# Swaps in a minibinder against a Nocardiaceae minor tail protein

The target is a minor tail protein from Nocardiaceae.

Target sequence: MRDVVGITILGCDESVWPVAGRYAGTEGVIISEEGIDGILDAPVKVIDDSTPMQVGGTLRGVDYEVRDIVLRFYAFEDEARGLIAGGHLESRLRKAFCHEPDRWNPDFRPTRIKVVTRLSGVRTIEVWLNEAPNVDLTVDPLNDEMFIVAYQLRAYQPMWRSRPDMTFFESTGTSGTGTIEVWNPTDRPLLQRWELTRGTWILPDPTWSGKPNHRAPGGAMPTRTVTLPQITAADGGVTIQMDRSKQHARSATGTPYEARMQGNWLRHVIPPYTPRQELPISVAGAPVATGARAELHMDRLWSRAWGLEWQ

Starting binder: MSLFEAIMKDPELKKLFKKFRKKYRKDAGTVFMLMQKLFRSGKATNFSEALSVAEGMSIEEIREKFQ

The two are predicted to dock like this:
Amino acid sequence: MRDVVGITILGCDESVWPVAGRYAGTEGVIISEEGIDGILDAPVKVIDDSTPMQVGGTLRGVDYEVRDIVLRFYAFEDEARGLIAGGHLESRLRKAFCHEPDRWNPDFRPTRIKVVTRLSGVRTIEVWLNEAPNVDLTVDPLNDEMFIVAYQLRAYQPMWRSRPDMTFFESTGTSGTGTIEVWNPTDRPLLQRWELTRGTWILPDPTWSGKPNHRAPGGAMPTRTVTLPQITAADGGVTIQMDRSKQHARSATGTPYEARMQGNWLRHVIPPYTPRQELPISVAGAPVATGARAELHMDRLWSRAWGLEWQ
Amino acid sequence: MSLFEAIMKDPELKKLFKKFRKKYRKDAGTVFMLMQKLFRSGKATNFSEALSVAEGMSIEEIREKFQ
């Protein structure tokens, strides 16, 4: 924990709880000793098998599981709050955590754990209560302004997020050819997301090859591109994304754009530890008055709360 | 056993902790984090030693220990 600058709970109720580091305990809550479990290495399930007569086995893959996190807090109230305020702090902290989204709040955000380290900066993870909180009820919280509480949390997206990056290509007039900058500094594959304006786009979709930090287009299809169906005024714009839990292509207006692709999708993620480089991109048939713009959104997912930078 | 747990189990330490909280108010958590760090590292062996070190520092000096 020497490099940890701070740990802050960003409550689903919009509350803010500094619990470790420079401003720890300004809300009367601090992380306990050994009070953080599960924030470092991601939980894995190794998939292997063996054939008859094989010595040992064969590694087939690795699945990353949901992440279980335990946070244990020491809490204490200002004496001036009195008996009711003792129960109030426990209730205030409890409201920072939730089992489910608030379906009446269109701006709802899940609870997040924010970790700041000197070398890695800010990483966050979304968490949900997995079980009822463990509060020590043998201590009278109405008469005792000190208490200990533990929250059992689950991150269904088990990876930590750092600040995303965005790059773009623009052209004027009806057509353009150029490049777009891409890179992935993280230990997780980049599931890129494209935001595209009207026109007929040719997007890069190479296979990749190389050692960490030396990766470039290579392998079976190093020059692969995808020519998208024309994005029309009726479509409004198109989002392409690589997250397999979501529709691959979706128009802003809800037209059946993905069906028009006829299975010619972007197929290749950007590998971990891929250095900055330019990939070709082009567009035709854009509106002359506005030209064209493609945005590449690069979420930064990490398997640990800090570290794993290459170098 | 943590300093916090030791205080919770000792009525006399609870009294001292209440005085500590009245003295520091909103800053009590920040000061206590330093005191726990001193206790854990062995630089202080009890509540009074840890508090004595913290009383020699401003709140800003204490916060800079966590920068």
């Amino acid at each position: 924990m020497r490099d940890v600058v701070g740990i802050t709970i960003l409550g689903c109720d919009e509350s803010v709880w500094p619990v470790a580091g420079r401003y720890a305990g300004t809300e009367g809550v601090i992380i306990s000793e050994e009070g953080i479990d599960g924030i470092l290495d991601a939980p894995v399930k190794v998939i292997d098998d063996s054939t008859p007569m094989q010595v040992g086995g064969t590694l087939r893959g690795v699945d990353y599981e949901v992440r279980d996190i335990v946070l244990r807090f020491y809490a204490f109230e200002d004496e001036a709050r009195g008996l009711i305020a003792g129960g109030h702090l426990e209730s205030r902290l409890r409201k920072a955590f939730c089992h489910e989204p608030d379906r009446w709040n269109p701006d709802f955000r899940p609870t997040r754990i924010k970790v700041v380290t000197r070398l890695s900066g800010v990483r966050t993870i979304e968490v949900w209560l997995n079980e009822a909180p463990n509060v020590d009820l043998t201590v009278d919280p109405l008469n005792d302004e000190m208490f200990i509480v533990a929250y059992q949390l689950r991150a269904y997206q088990p990876m930590w997020r750092s600040r995303p990056d965005m790059t773009f290509f623009e052209s004027t007039g009806t057509s353009g050819t150029g490049t777009i900058e891409v890179w992935n500094p993280t230990d997780r594959p980049l599931l890129q997301r494209w935001e595209l304006t009207r026109g007929t786009w040719i997007l890069p979709d190479p296979t990749w090859s190389g050692k960490p930090n030396h990766r470039a287009p290579g392998g079976a299809m190093p020059t692969r591109t995808v020519t998208l169906p024309q994005i029309t005024a009726a479509d409004g714009g198109v989002t392409i994304q690589m997250d397999r839990s979501k529709q691959h292509a979706r128009s802003a207006t809800g037209t059946p754009y993905e069906a028009r692709m006829q299975g010619n999708w972007l197929r290749h993620v950007i590998p971990p530890y891929t250095p900055r480089q330019e990939l070709p991109i082009s567009v035709a048939g854009a509106p002359v008055a506005t030209g064209a713009r493609a945005e590449l959104h690069m979420d930064r997912l990490w398997s640990r709360a800090w570290g794993l930078e290459w170098q | 056993m943590s300093l916090f747990e030791a205080i919770m189990k000792d009525p006399e330490l609870k009294k001292l902790f209440k005085k500590f909280r009245k003295k520091y108010r909103k800053d009590a958590g920040t000061v206590f984090m330093l005191m726990q760090k001193l206790f854990r590292s062995g630089k202080a062996t009890n509540f009074s030693e840890a508090l004595s070190v913290a009383e020699g520092m401003s709140i800003e000096e204490i916060r800079e220990k966590f920068q």

All structures and binding effects described here are computed estimates that only experiments could confirm.

## 1. F17M/E64D

The binder's F17, in helix 2, rests against target F76 and M146, while its E64, in helix 5, only grazes target R22. Computed binding stays about level, and the starting design remains the running best. M17 keeps both partners and D64 forms a salt bridge with R22, but binder helix 1 loses some contacts. A flexible hydrophobic side chain seems able to stand in for the ring at 17.

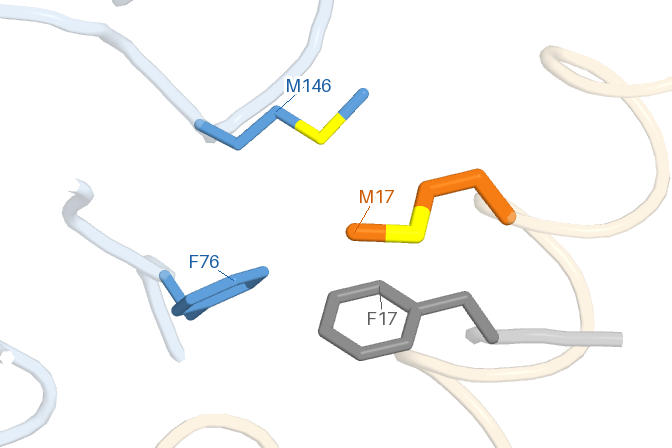
F17M beside target F76 and M146, with the old side chain in gray, the new one in orange and target residues in blue. Here and below, any dashes link polar atoms that lie close in one sampled model; the text follows the consensus of the predictions, so the two can differ.

## 2. M33N/E64K

Binder M33, in helix 3, lies against target A24 and I30, and E64 sits at the fringe of target R22. Predicted affinity hardly moves, and neither swap is kept. N33 makes only glancing contact, K64 finds no stable partner, and binder T30 loses its hydrogen bonds to target A24. Neither original side chain appears essential.

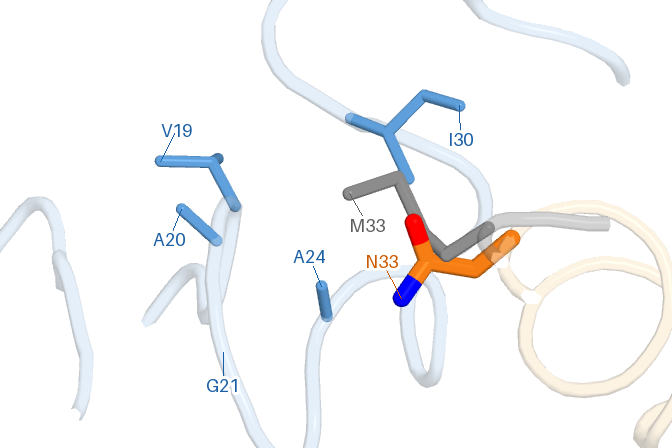
M33N near target G21, A24 and I30.

## 3. M33K/Q36F

Both swaps fall in binder helix 3, where M33 covers target A24 and I30 and Q36 meets target Y74. The design comes out far behind in the prediction and is dropped. It has no reliable bound position, so its contacts cannot be read. A charge beside hydrophobic I30 or a rigid ring crowding Y74 could be responsible.

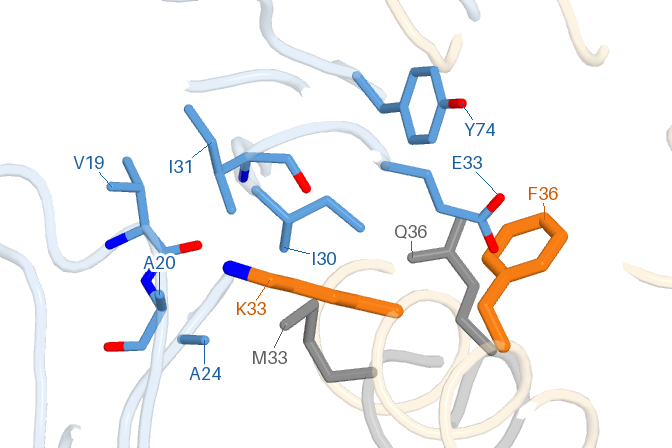
M33K/Q36F laid onto the earlier design's pose, with target A24, I30, E33 and Y74.

## 4. F66Y

The binder's F66, in helix 5, leans on target loop residues G21 and R22. Computed binding is essentially unchanged, so phenylalanine stays. Y66 keeps the G21 contact, loses R22 and gains no hydrogen bond, which suggests that the added hydroxyl has little to offer here.

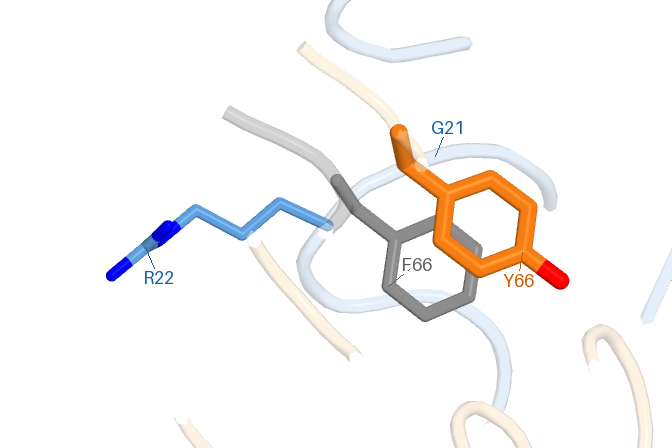
F66Y beside target G21 and R22.

## 5. R63E/Q67Y

Binder R63, in helix 5, lies along target R22 and Y23, and the terminal Q67 hydrogen-bonds through its backbone to target R118. The design comes out level in the prediction and is set aside. E63 forms a salt bridge with R22 but gives up Y23, while Y67 settles against target G21. This end of the binder seems to trade contacts at little cost or benefit.

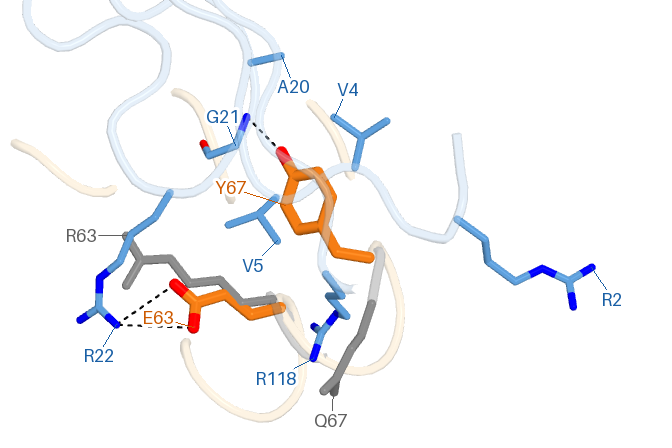
R63E/Q67Y near target G21, R22 and R118, with the old binder laid onto the new pose.

## 6. M8L/G29Q

In binder helix 1, M8 touches target V139, M146 and I148. G29, in helix 3, just brushes target A24, G25, I30 and F76. Predicted affinity holds steady, and the running best stands. L8 keeps the same hydrophobic partners. Q29 reaches target G25, G28 and F76 and hydrogen-bonds to the F76 backbone. Losses elsewhere, including the salt bridge from binder R21 to target E145, may offset these gains.

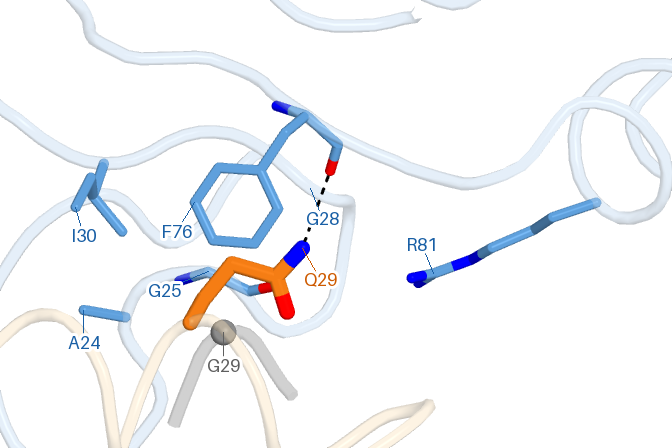
G29Q among target G25, G28, I30 and F76.

## 7. I7R/T30S

Binder I7, in helix 1, contacts target M146, and T30, in helix 3, hydrogen-bonds to the backbone of target A24. Computed binding goes down sharply, and the pair is discarded. No dependable complex emerges. Arginine may be a poor replacement at a hydrophobic site, or serine may hold the helix less firmly against the loop, but the two effects cannot be separated.

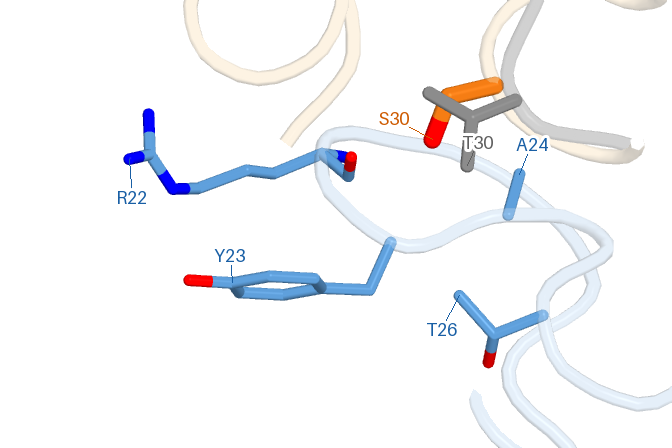
T30S laid onto the earlier design's pose, near target Y23, A24 and T26.

## 8. Q36M

The binder's Q36, in helix 3, sits against target Y74. Predicted affinity rises, and this design becomes the running best. M36 retains Y74 and also reaches target I30 and E33. Replacing a polar amide with a flexible, nonpolar side chain probably covers this largely hydrophobic surface better. As the only swap, it can take the credit.

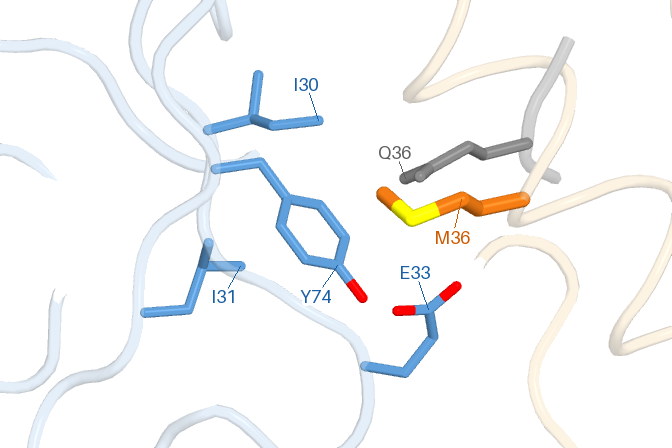
Q36M with target I30, E33 and Y74.

## 9. S2R/A28Y

In the running best, binder S2, near the N-terminus, touches target E33, and A28, in helix 3, touches target F76. Computed binding goes down, so Q36M remains the only swap carried forward. R2 makes salt bridges with target E33 and E34, and Y28 keeps F76 while hydrogen-bonding to the backbone of target G25. These new contacts do not explain the decline. The bulk at 28 may shift helix 3, since binder T30 changes its hydrogen-bond partner from target A24 to G21.

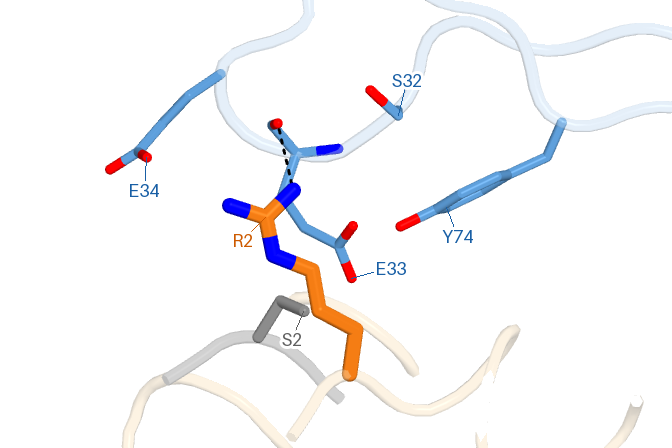
S2R near target E33, E34 and Y74.

## 10. F32M

Binder F32, in helix 3, nestles among target I30, Y74 and F76. Predicted affinity falls steeply, and phenylalanine is retained. M32 still meets I30 and F76 but no longer Y74. Hydrophobicity alone seems insufficient here, and a flat ring is probably needed to span the two target aromatics.

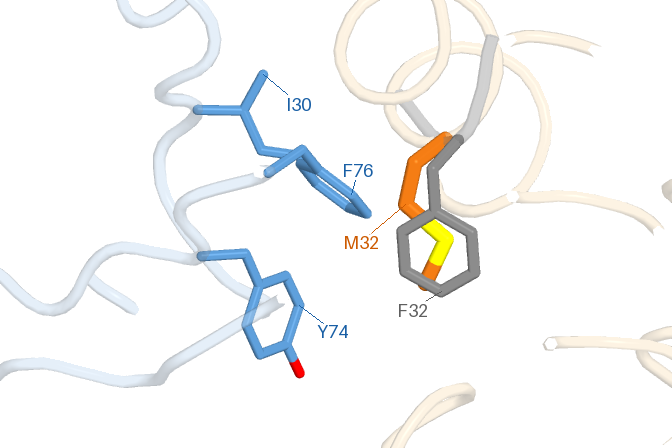
F32M among target I30, Y74 and F76.

## 11. F17I

The binder's F17 bridges target F76 and M146 from helix 2. This design lands far behind in the prediction and is not kept. Its placement on the target is uncertain. Since methionine was tolerated in design 1, aromaticity is unlikely to be the requirement. Isoleucine, shorter and branched next to the backbone, may lack the reach or fit the helix poorly.

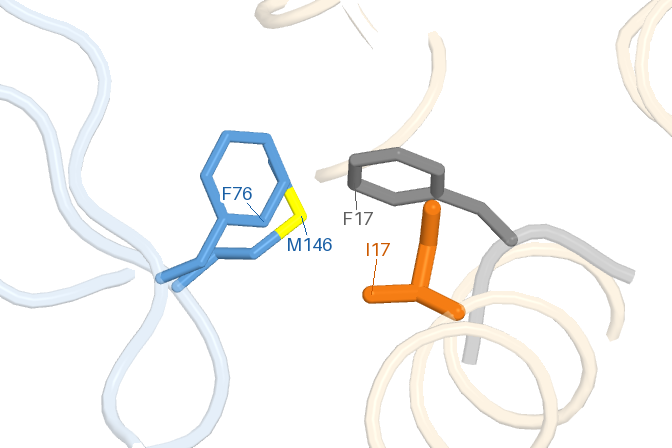
F17I beside target F76 and M146.

## 12. R21I/F32W

Binder R21, in helix 2, lies against target F76, which F32 also touches along with target I30 and Y74. Computed binding goes down a long way, and both swaps are left behind. The model finds no convincing binding mode. Tryptophan may be too large for the site, and isoleucine lacks arginine's length and charge near the target's acidic D144 and E145. Either could account for the loss.

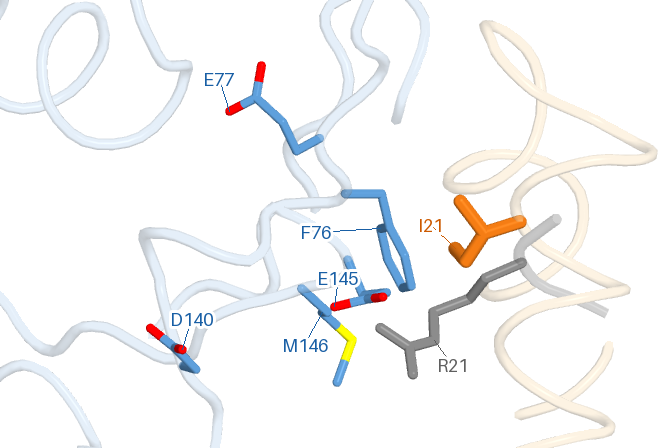
R21I near target F76, E77, E145 and M146.

## 13. F4M/E64D

In binder helix 1, F4 contacts target Y74, M146 and I148, while E64 in helix 5 scarcely reaches target R22. The design comes out ahead in the prediction and becomes the running best, with both swaps joining Q36M. M4 keeps Y74 and M146, loses I148 and hydrogen-bonds through its backbone to target E33. D64 forms a salt bridge with R22, and binder F66 gains a backbone hydrogen bond to that residue. Methionine may let helix 1 settle more comfortably. E64D brought no net gain in design 1, but its partner and background differed there, so the credit stays with the pair.

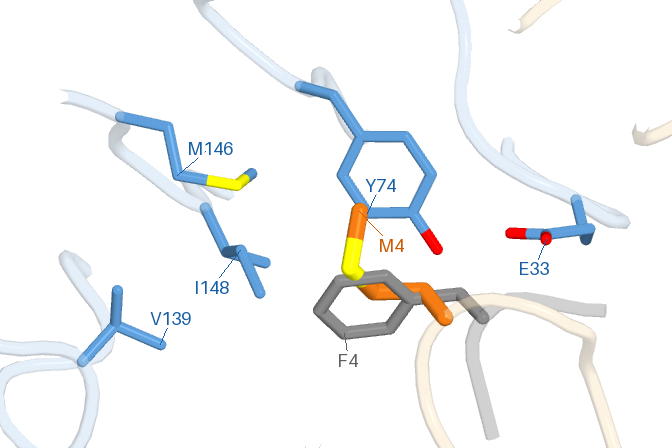
F4M with target E33, Y74, M146 and I148.

## 14. K26Q/F32I

Binder K26, in the loop before helix 3, makes a backbone hydrogen bond to target R81, and F32 spans target I30, Y74 and F76. Predicted affinity falls heavily, leaving the running best in place. Q26 only skims the target, and I32 loses Y74, as methionine did in design 10. That parallel points to the missing ring, although K26Q may contribute.

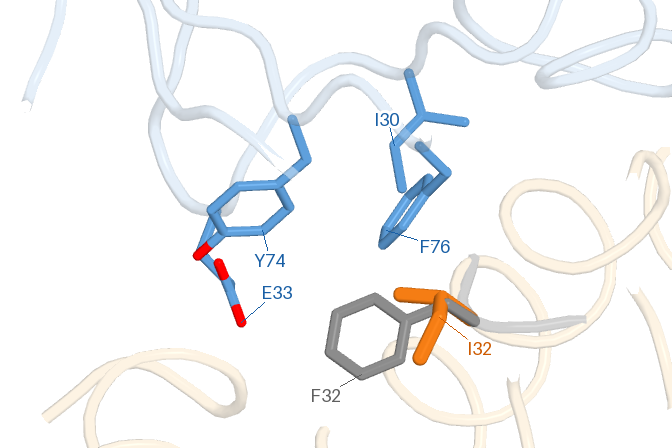
F32I with target I30, Y74 and F76.

## 15. M4I/A28H

The binder's M4 touches target Y74 and M146, with a backbone hydrogen bond to target E33, and A28 sits against target F76. Computed binding goes down markedly, and neither swap is adopted. Both new side chains keep those nonpolar contacts, but the E33 bond disappears, as does the backbone bond between binder F66 and target R22. Branching at 4 may be awkward. Both designs with a ring at 28 fare worse, hinting at limited room, though neither isolates that swap.

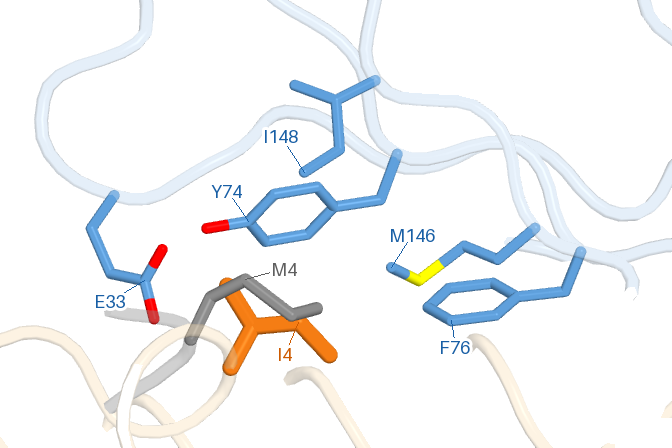
M4I near target E33, Y74, M146 and I148.

## 16. G29A/F66I

Binder G29, in helix 3, lightly brushes target G25, I30 and F76. F66, in helix 5, rests on target G21 and shares a backbone hydrogen bond with target R22. Predicted affinity rises, and both swaps enter the running best. A29 fits against target G25, G28 and F76. I66 touches G21 and R22 without the hydrogen bond, and binder R63 regains target Y23. Alanine plausibly fills a small gap and steadies the helix. However, glutamine reached the same target residues in design 6 without a net gain, and I66 may matter as much.

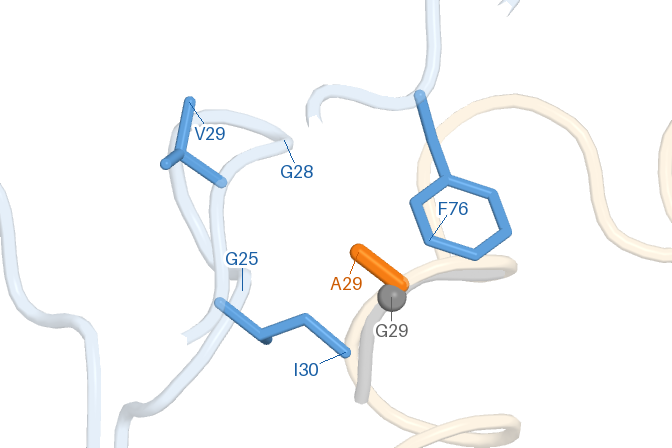
G29A among target G25, G28, I30 and F76.

## 17. F32Y/Q67E

Binder F32 contacts target I30, Y74 and F76, and the terminal Q67 now lies against target R22. Computed binding is much the same, and the running best is unchanged. Y32 preserves all of these contacts, consistent with a preference for a ring of this size. E67 adds a salt bridge with R22, while binder L3 and M4 lose their backbone bonds to target E33.

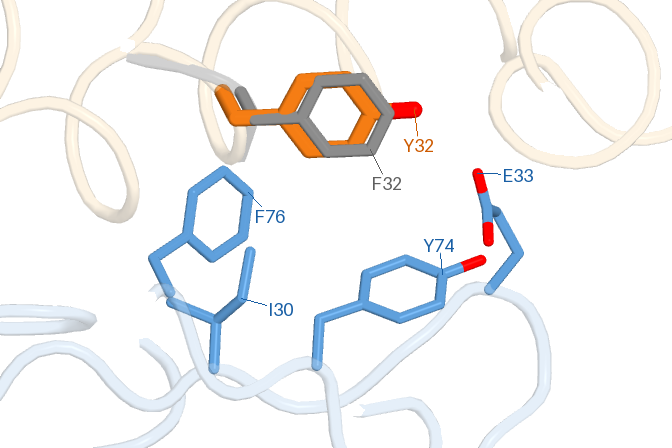
F32Y with target I30, Y74 and F76.

## What the predictions favor

The best design overall is design 16, carrying F4M/G29A/Q36M/E64D/F66I. It comes out far ahead of the start in the prediction, with a confidently modelled interface.

Final binder: MSLMEAIMKDPELKKLFKKFRKKYRKDAATVFMLMMKLFRSGKATNFSEALSVAEGMSIEEIRDKIQ

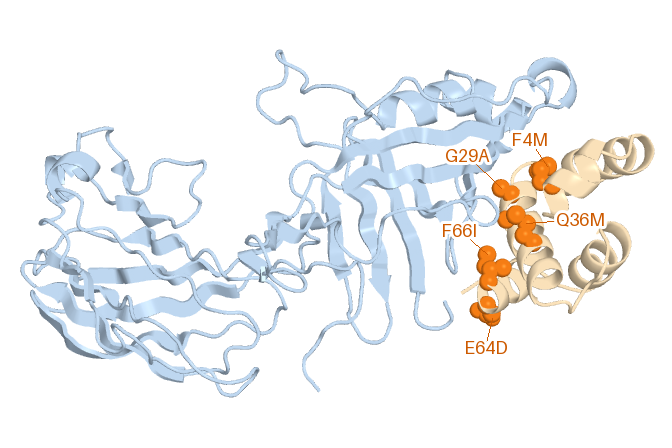
The final complex, with the target in pale blue, the binder in pale orange and side chains that differ from the start as orange spheres.

The predictions favor close nonpolar coverage of target I30, Y74, F76 and M146. Binder position 32 wants phenylalanine or tyrosine, and 17 wants phenylalanine or methionine. Methionine at 36 is the one gain traced to a single swap. Methionine at 4 and alanine at 29 belong to favorable pairs, and position 8 accepts methionine or leucine near target V139.

Around this core, the best design keeps binder R21 by target F76 and D144, R25 paired with target D78, and T30 bonded to the target A24 backbone. Binder E60 and D64 meet the charge of target R22, with I66 alongside. This end is permissive, and extra salt bridges there do not reliably raise predicted affinity.

The clearest swaps to avoid are F32M and F17I, with F32I probably in the same class. Rings at 28, along with M4I, I7R, R21I, T30S, F32W, M33K and Q36F, deserve caution, although each appeared only in an unfavorable pair. On this target, the predictions appear to reward side-chain shape at the hydrophobic core more than added polar contacts at its edges.